Nanobody recognition of a Microbulbifer DUF6795 protein

The target was a DUF6795 domain-containing protein from Microbulbifer, possibly a single domain of it. Its site was a surface of strands and adjoining loops, with acidic, polar and hydrophobic side chains.

Target: MAFLNPLKACTFSEMKIRLTLNGEPAAGAKVIRTIDWKDEQVDFFTSDEDGNIDLPAKFESSFTQALPVEFISSQSINVEYKNNNYLIWIYAKRNPGENSEMNGNPINLTCELSDEPKTERKFKSAVKTSCKFI

Starting nanobody: QVQLVETGGGLVQAGGSLRLSCATSGFTFSYYRMGWYRQAPGKERELVASIGIFGKLRYADSVKGRFTISRDNAKNTISLEMNSLKPDDTAVYYCNIKLPTVTREDNWGQGTQVTVSS

The two are predicted to dock like this:
Amino acid sequence: MAFLNPLKACTFSEMKIRLTLNGEPAAGAKVIRTIDWKDEQVDFFTSDEDGNIDLPAKFESSFTQALPVEFISSQSINVEYKNNNYLIWIYAKRNPGENSEMNGNPINLTCELSDEPKTERKFKSAVKTSCKFI
Amino acid sequence: QVQLVETGGGLVQAGGSLRLSCATSGFTFSYYRMGWYRQAPGKERELVASIGIFGKLRYADSVKGRFTISRDNAKNTISLEMNSLKPDDTAVYYCNIKLPTVTREDNWGQGTQVTVSS
């Protein structure tokens, strides 16, 4: 169960991802995470020998002036592997709660890089992704 | 290969309007945030406006309420509608995309001159 902290917003929930290219582990792939809420934040990660990677959760202060402010965190993930760049994830997170992308569930993905991103409708939300949910 | 081509600049009197356009190719347009920047002589390049994947808009304070950025995913273009132009808006205007790569390459067009006379 995710606990809402009114002074912090989860702009990106933890994701555990296994990357493959044509069914083989994408080991040593460079993963670029872009999160855009108040300003754009870019993080870099590298997959392990089995193509696995853990993208940790990101939190930001939600305290602002008293005016109504809609929470919308734009998330994208690109993978650079063998001189190609693959988009695997685009989502607009509209709930600041941890794991709200998957209706409170942990986010475990497998992503075949040769697949084209498609719009997926899981847990009352839509995401553009080449990944499958576990 | 990323290509960005700005058009629509020119000479206009103060209070006038211009519309800039940026034609793009070489990347999947709808996946990325894009922006307009400007550089006046002797000044640093500054953000004018940006538009996100889901339509989030950002404007420099100096242009807010006068300029409007838009994107057309079907034509792979972004535009900047500039109204109530002031001499201080005189600059070369650049279209920009920052593709999410490990090299963090900025991609710029060649720019289009906007000159606002008093």
């Amino acid at each position: 169960m995710a606990f809402l902290n009114p002074l912090k917003a989860c702009t990106f929930s933890e994701m555990k991802i296994r990357l493959t290219l044509n069914g083989e582990p994408a080991a040593g792939a460079k993963v670029i995470r872009t999160i855009d809420w108040k300003d754009e934040q870019v993080d870099f990660f590298t997959s392990d020998e089995d193509g696995n990677i853990d993208l940790p959760a990101k939190f930001e202060s939600s305290f602002t002036q008293a005016l109504p402010v809609e929470f919308i965190s734009s998330q994208s993930i690109n993978v650079e592997y063998k001189n190609n760049n693959y988009l695997i994830w685009i989502y607009a997170k509209r709930n600041p709660g941890e794991n709200s992308e998957m209706n409170g569930n942990p986010i475990n993905l497998t992503c075949e890089l040769s697949d084209e991103p498609k719009t997926e409708r899981k847990f009352k939300s839509a995401v553009k992704t080449s990944c499958k949910f576990i | 290969q990323v290509q960005l081509v700005e058009t629509g600049g020119g000479l206009v009197q103060a209070g006038g309007s211009l519309r800039l356009s940026c034609a793009t190719s070489g990347f999947t347009f709808s996946y990325y945030r894009m922006g307009w920047y400007r550089q006046a002589p002797g000044k640093e390049r500054e953000l004018v406006a940006s538009i996100g994947i889901f339509g989030k808009l950002r404007y420099a304070d100096s242009v807010k309420g006068r300029f409007t950025i838009s994107r057309d995913n079907a034509k792979n273009t972004i535009s900047l509608e500039m109204n109530s132009l002031k001499p201080d808006d005189t600059a070369v205007y650049y279209c920009n995309i920052k593709l999410p790569t490990v090299t963090r390459e900025d991609n710029w067009g060649q720019g289009t001159q906007v000159t606002v006379s008093s």

Every structure and outcome here came from computational prediction, not from an experiment. Numbering is sequential along each chain, following no antibody scheme. Each round mutated the parent, the best nanobody up to that point.

Round 1. Val102Ile + Thr103Val + Arg104Leu, all in CDR3, was predicted to be helpful and gave the new parent. The pose shifted. Position 102 gave up target Lys30 and Ile32, keeping only a faint contact with Glu80. Val103, more hydrophobic than the unengaged threonine, settled against target Glu80, Asn83 and Asn84, while position 104 moved from target Phe44 to Asn85. Binder Lys56 gained a salt bridge to target Asp36, and binder Pro100 left target Asn78 and Asn85. No single mutation could be credited.

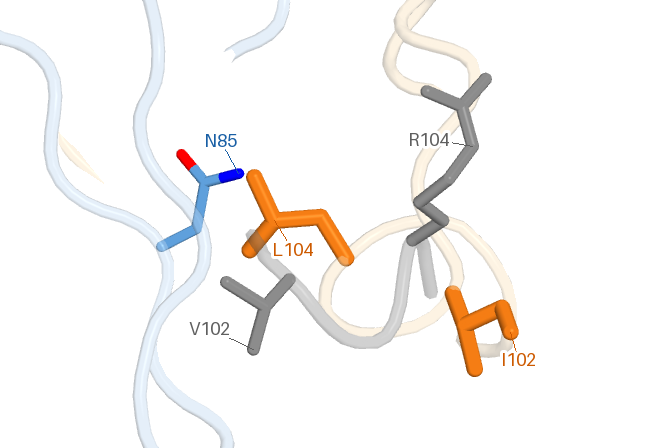
Val102Ile and Arg104Leu near target Asn85, with the old binder laid onto the new pose, old side chains gray, new ones orange and target residues blue. The close-ups each come from a single predicted structure, whose polar contacts are dashed; the text follows the consensus of the predictions, so the two can differ.

Round 2. With Arg58Lys + Leu99Arg + Val103Ile, the modelled interface deteriorated sharply, leaving no reliable pose. Arg58 in CDR2 had paired with target Asp36 and hydrogen-bonded to the Lys38 backbone, an arrangement lysine might struggle to reproduce. In CDR3, a charge replaced the leucine against target Asn78, and the valine against Glu80 grew larger.

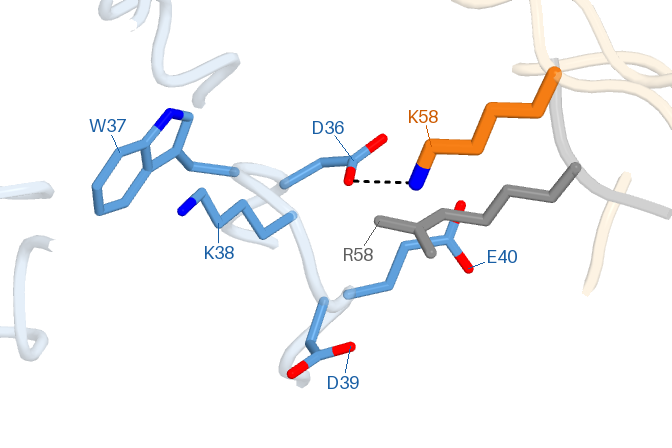
Arg58Lys beside the target stretch from Asp36 to Glu40.

Round 3. Lys56Trp + Arg58Glu + Thr101Asn was computed to be highly unfavorable, and the binder could not be placed with confidence. Both CDR2 residues had formed salt bridges with target Asp36, so removing their positive charges and adding a negative one was a plausible cause. Thr101 in CDR3 had also hydrogen-bonded to target Glu80.

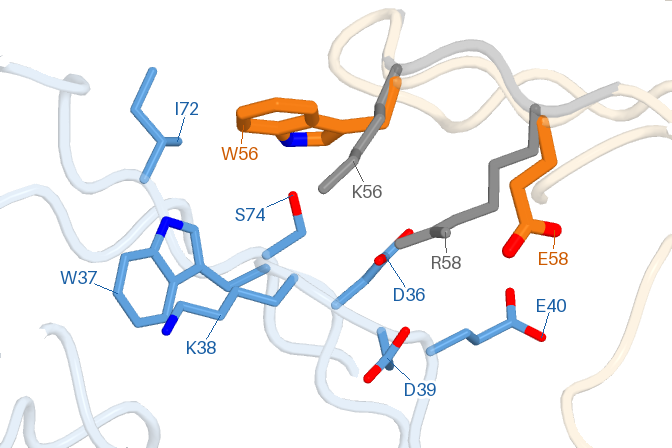
Arg58Glu and Lys56Trp laid onto the earlier pose, near target Asp36 to Glu40, Ile72 and Ser74.

Round 4. Pro100Gly was expected to reduce affinity. This CDR3 proline had rested on target Val42 and Phe44, whereas glycine only grazed Glu40 and Val42. Binder Leu99 and Thr101 also lost their partners, despite new contacts from binder Arg33 and Ile102. The proline ring probably supplied both a fitting hydrophobic surface and loop rigidity.

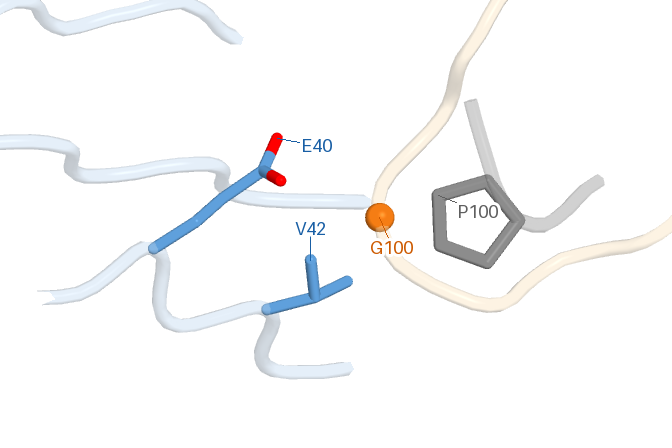
Pro100Gly near target Glu40 and Val42, with the old binder laid onto the new pose.

Round 5. Tyr32Gln, in CDR1, was predicted to be very harmful, and no dependable pose emerged. The tyrosine had only brushed target Asn78 and Asn85, so its contacts did not explain the loss.

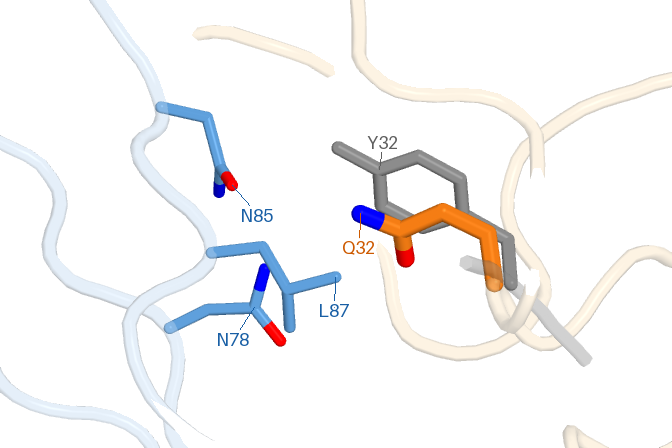
Tyr32Gln near target Asn78, Asn85 and Leu87.

Round 6. The Tyr32Asn variant was expected to be a much weaker binder, with an equally uncertain placement. Neither amide could stand in for the tyrosine beside target Asn78 and Asn85, suggesting that it helped shape the binder's own loops.

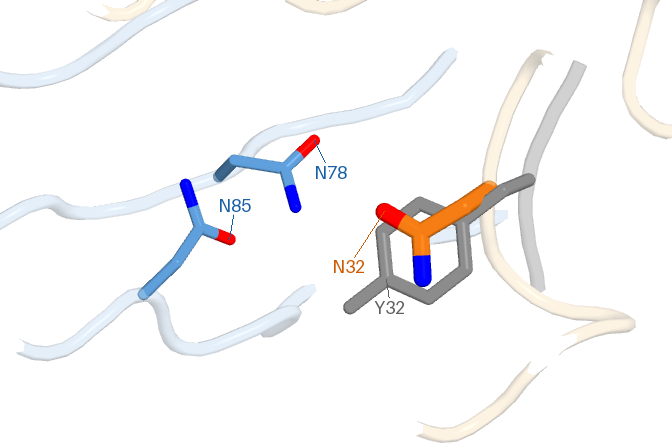
Tyr32Asn near target Asn78 and Asn85.

Round 7. Tyr32Phe + Arg58Gly + Lys98Arg was computed to be strongly unfavorable and yielded no credible pose. Phenylalanine kept the CDR1 ring, and arginine kept the CDR3 charge that had paired with target Glu40. Glycine, however, removed the side chain that bridged to target Asp36. That was the likeliest cause, although the two conservative mutations were not tested alone.

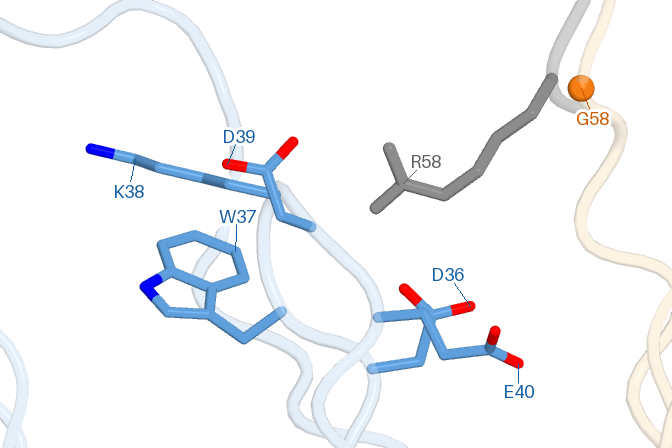
Arg58Gly beside target Asp36 to Glu40.

Round 8. Tyr31Gly was expected to reduce affinity severely, and the pose became unreliable. This CDR1 tyrosine had lain against target Leu87, Ile90, Pro117 and Lys128. Glycine offered no side chain to that patch and may also have loosened the loop.

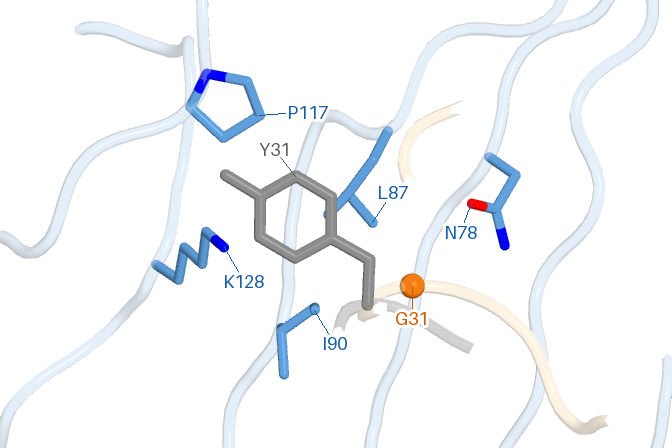
Tyr31Gly near target Asn78, Leu87, Ile90, Pro117 and Lys128.

Round 9. After Phe54Met + Lys56Arg + Ile102Leu, the modelled interface deteriorated so far that no clear pose remained. Phe54 in CDR2 had covered target Ser74, Ile90, Tyr91 and Ala92, a surface perhaps better suited to a flat ring than to flexible methionine. Arginine might also have fitted poorly where Lys56 met target Asp36 and the Trp37 backbone. Ile102 had hardly reached the target.

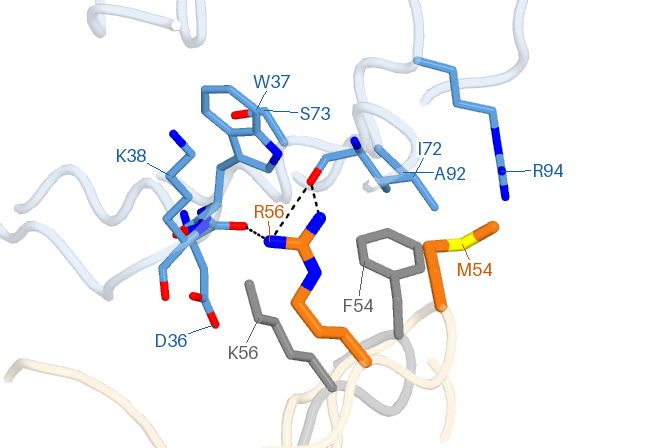
Lys56Arg and Phe54Met near target Asp36, Trp37, Lys38, Ile72, Ser73, Ala92 and Arg94.

Round 10. Arg33Glu + Phe54Leu + Leu104Thr was predicted to be very harmful, leaving the placement unresolved. Arg33 in CDR1 had contacted target Thr34 and formed a salt bridge with Glu40, which glutamate would be expected to repel. The variant also lacked the ring over target Ile90 and the leucine against Asn85.

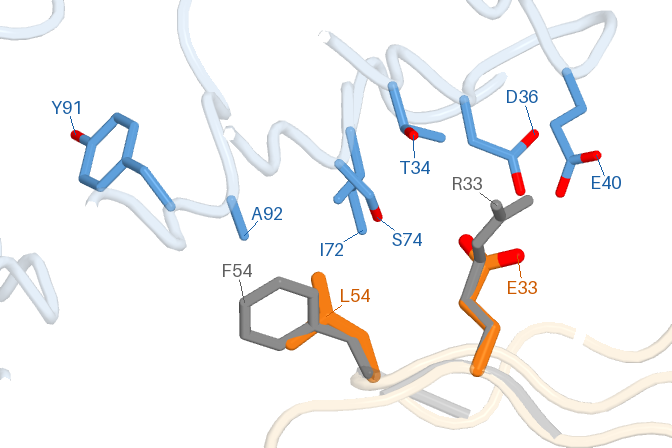
Phe54Leu and Arg33Glu laid onto the earlier pose, near target Thr34, Asp36, Glu40 and Ser74, Ile90's neighbors Tyr91 and Ala92, and Ile72.

Round 11. Tyr31Asp was expected to enhance affinity and was carried forward. Aspartate gave up target Pro117 but still lay against Leu87, Ile90 and Lys128, now forming a salt bridge with that lysine. Binder Arg33 and Leu104 lost some packing. Read alongside the glycine result, this suggested that the position needed a side chain and gained more from complementary charge than from aromatic bulk.

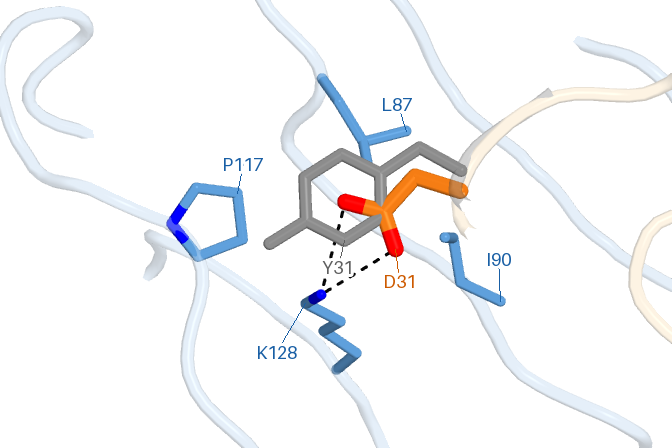
Tyr31Asp near target Leu87, Ile90, Pro117 and Lys128.

Round 12. Tyr32Lys + Phe54Leu + Lys56Asp was computed to be highly unfavorable, with no trustworthy pose. It removed aromatic rings from CDR1 and CDR2 and put an acid where lysine had paired with target Asp36. Any of these could have been responsible.

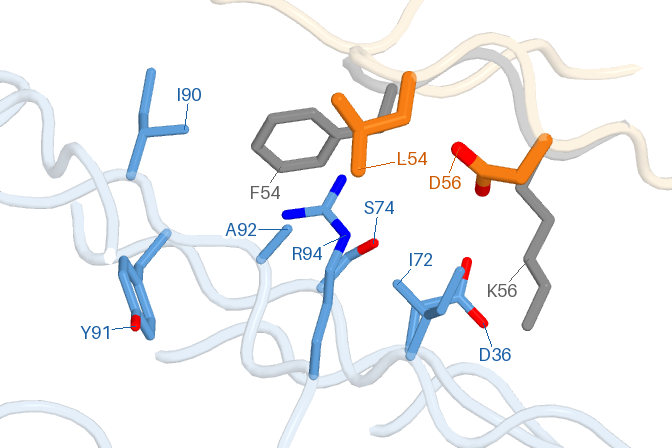
Phe54Leu and Lys56Asp laid onto the earlier pose, near target Asp36, Ser74, Ile90, Tyr91 and Ala92.

Round 13. Tyr32Asp + Phe54Arg + Leu99Lys was expected to be a far weaker binder and likewise found no definite placement. Besides losing Tyr32, it charged the residues that had lain on target Ile90 and Ala92 (Phe54) and on target Ile32 and Asn78 (Leu99). Burying charges against such uncharged surfaces was probably costly.

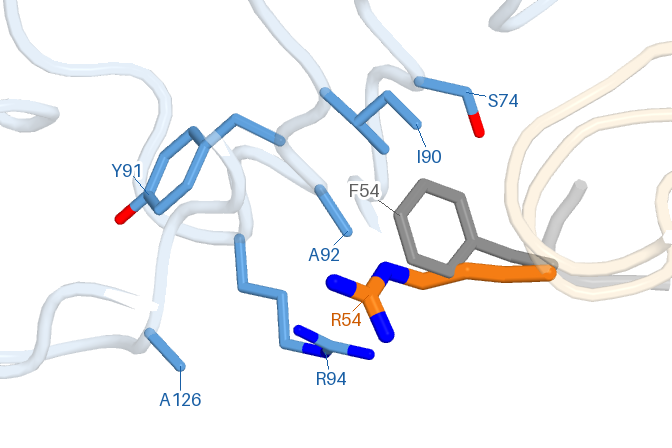
Phe54Arg laid onto the earlier pose, near target Ser74, Ile90, Tyr91, Ala92, Arg94 and Ala126.

Round 14. Pro100Leu + Val103Ser + Leu104Tyr was predicted to be strongly harmful. Though hydrophobic, Leu100 did not take over the proline's contacts with target Val42 and Phe44, hinting that ring shape mattered. Ser103 only skimmed target Glu80, losing the valine's backbone hydrogen bond to it and the packing on Asn83 and Asn84. Tyr104 did pack against target Asn85, but binder Leu99 left target Asn78.

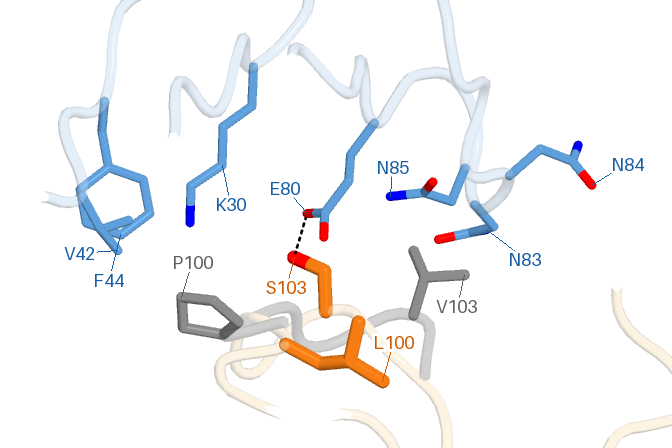
Val103Ser and Pro100Leu near target Lys30, Val42, Phe44, Glu80 and Asn83 to Asn85.

Round 15. With Leu57Thr + Lys98Leu + Ile102Thr, the modelled interface improved, and this variant became the parent. Position 57 in CDR2 had no lasting target contact before or after, position 102 stayed marginal to target Glu80, and position 98 lost its salt bridge to target Glu40. These contacts did not explain the gain, which may have been indirect. Binder Tyr32 and Arg58 gained hydrogen bonds to target Asn85 and the Trp37 backbone respectively, and Leu104 regained its packing on Asn85, although binder Arg33 lost a hydrogen bond to target Thr34.

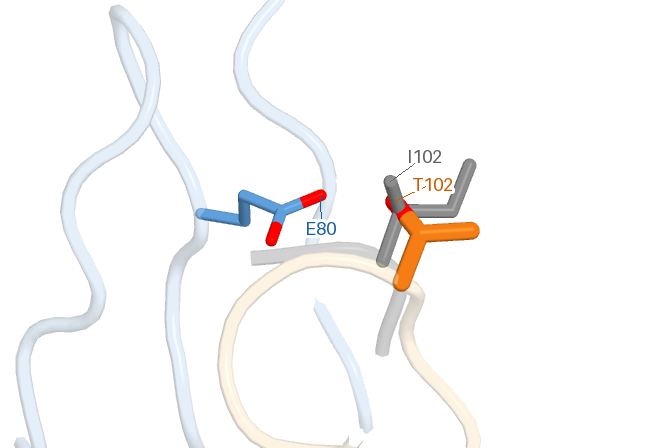
Ile102Thr near target Glu80.

Round 16. Ile53Leu + Leu99Thr + Leu104Phe was computed to be unfavorable. Position 53 in CDR2 stayed on target Ile90, and position 104 on Asn85. The smaller, more polar Thr99 kept target Asn78 but lost Ile32, and binder Val103 lost its backbone hydrogen bond to target Glu80. Those losses may have outweighed new contacts from binder Pro100, Thr102 and Val103.

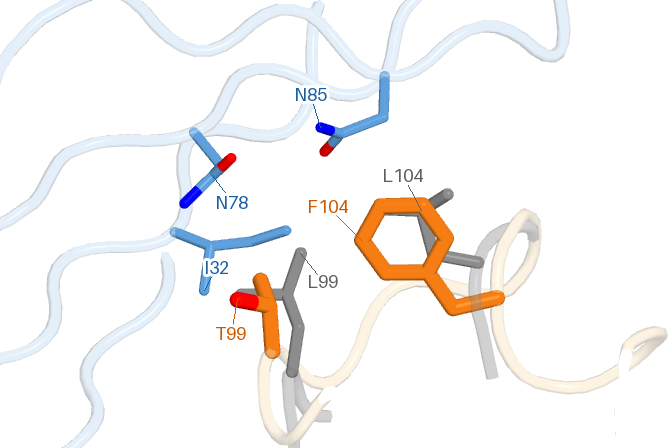
Leu99Thr and Leu104Phe near target Ile32, Asn78 and Asn85.

Round 17. Asp31Asn + Arg33Ser + Leu99Tyr was expected to reduce affinity greatly. Asn31 exchanged the salt bridge to target Lys128 for a hydrogen bond, and Ser33 reached neither target Thr34 nor Glu40. Tyr99 moved from target Ile32 and Asn78 to Glu40 and Val42. The loss of CDR1's charge pairing was a likely contributor.

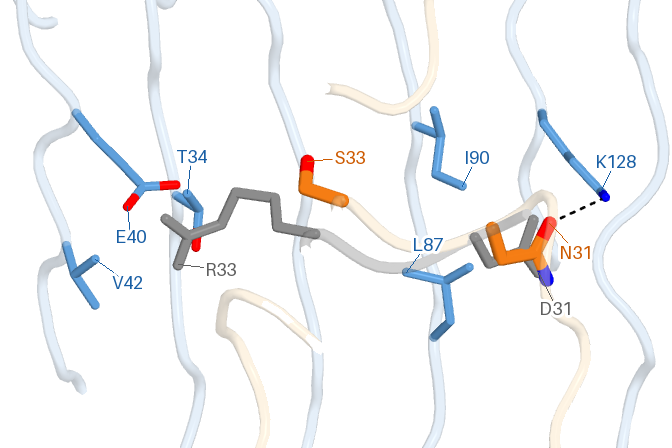
Asp31Asn and Arg33Ser near target Thr34, Glu40, Val42, Leu87, Ile90 and Lys128.

The best design was that of round 15, carrying Tyr31Asp + Leu57Thr + Lys98Leu + Val102Thr + Thr103Val + Arg104Leu relative to the start. Its interface was modelled with confidence, and it was expected to be a much stronger binder than the starting nanobody.

Final nanobody: QVQLVETGGGLVQAGGSLRLSCATSGFTFSDYRMGWYRQAPGKERELVASIGIFGKTRYADSVKGRFTISRDNAKNTISLEMNSLKPDDTAVYYCNILLPTTVLEDNWGQGTQVTVSS

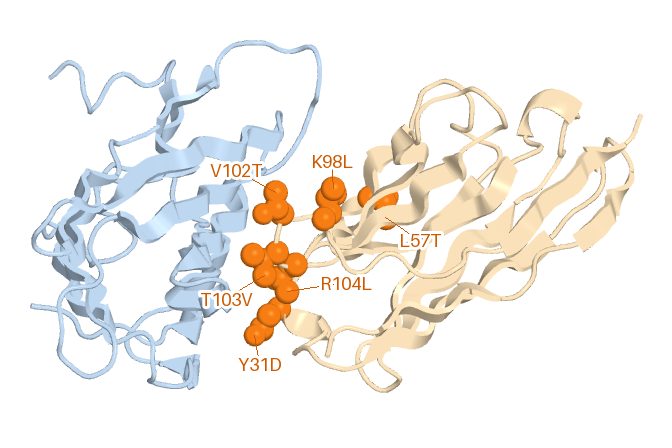
The final complex, with the target pale blue, the binder pale orange and side chains that differ from the start as orange spheres.

The predictions favored a binder that matched the target's charges: Asp31 facing target Lys128, Arg33 facing Glu40, and Lys56 and Arg58 facing Asp36 and the neighboring backbone. They favored hydrophobic side chains elsewhere, with Ile53 and aromatic Phe54 at target Ile90, Leu99 on target Ile32 and Asn78, Val103 against Glu80 and Leu104 against Asn85. Binder Tyr32 and Pro100 were best retained despite their modest contacts, whereas the salt bridge from position 98 was dispensable. The predictions argued against glycine at binder position 31 or 100, amides at 32, acids opposite target Asp36 or Glu40, and charges at binder position 54 or 99. Only the preferences at 31, 32 and 100 rested on single mutations, and the others were inferred from contacts and combinations.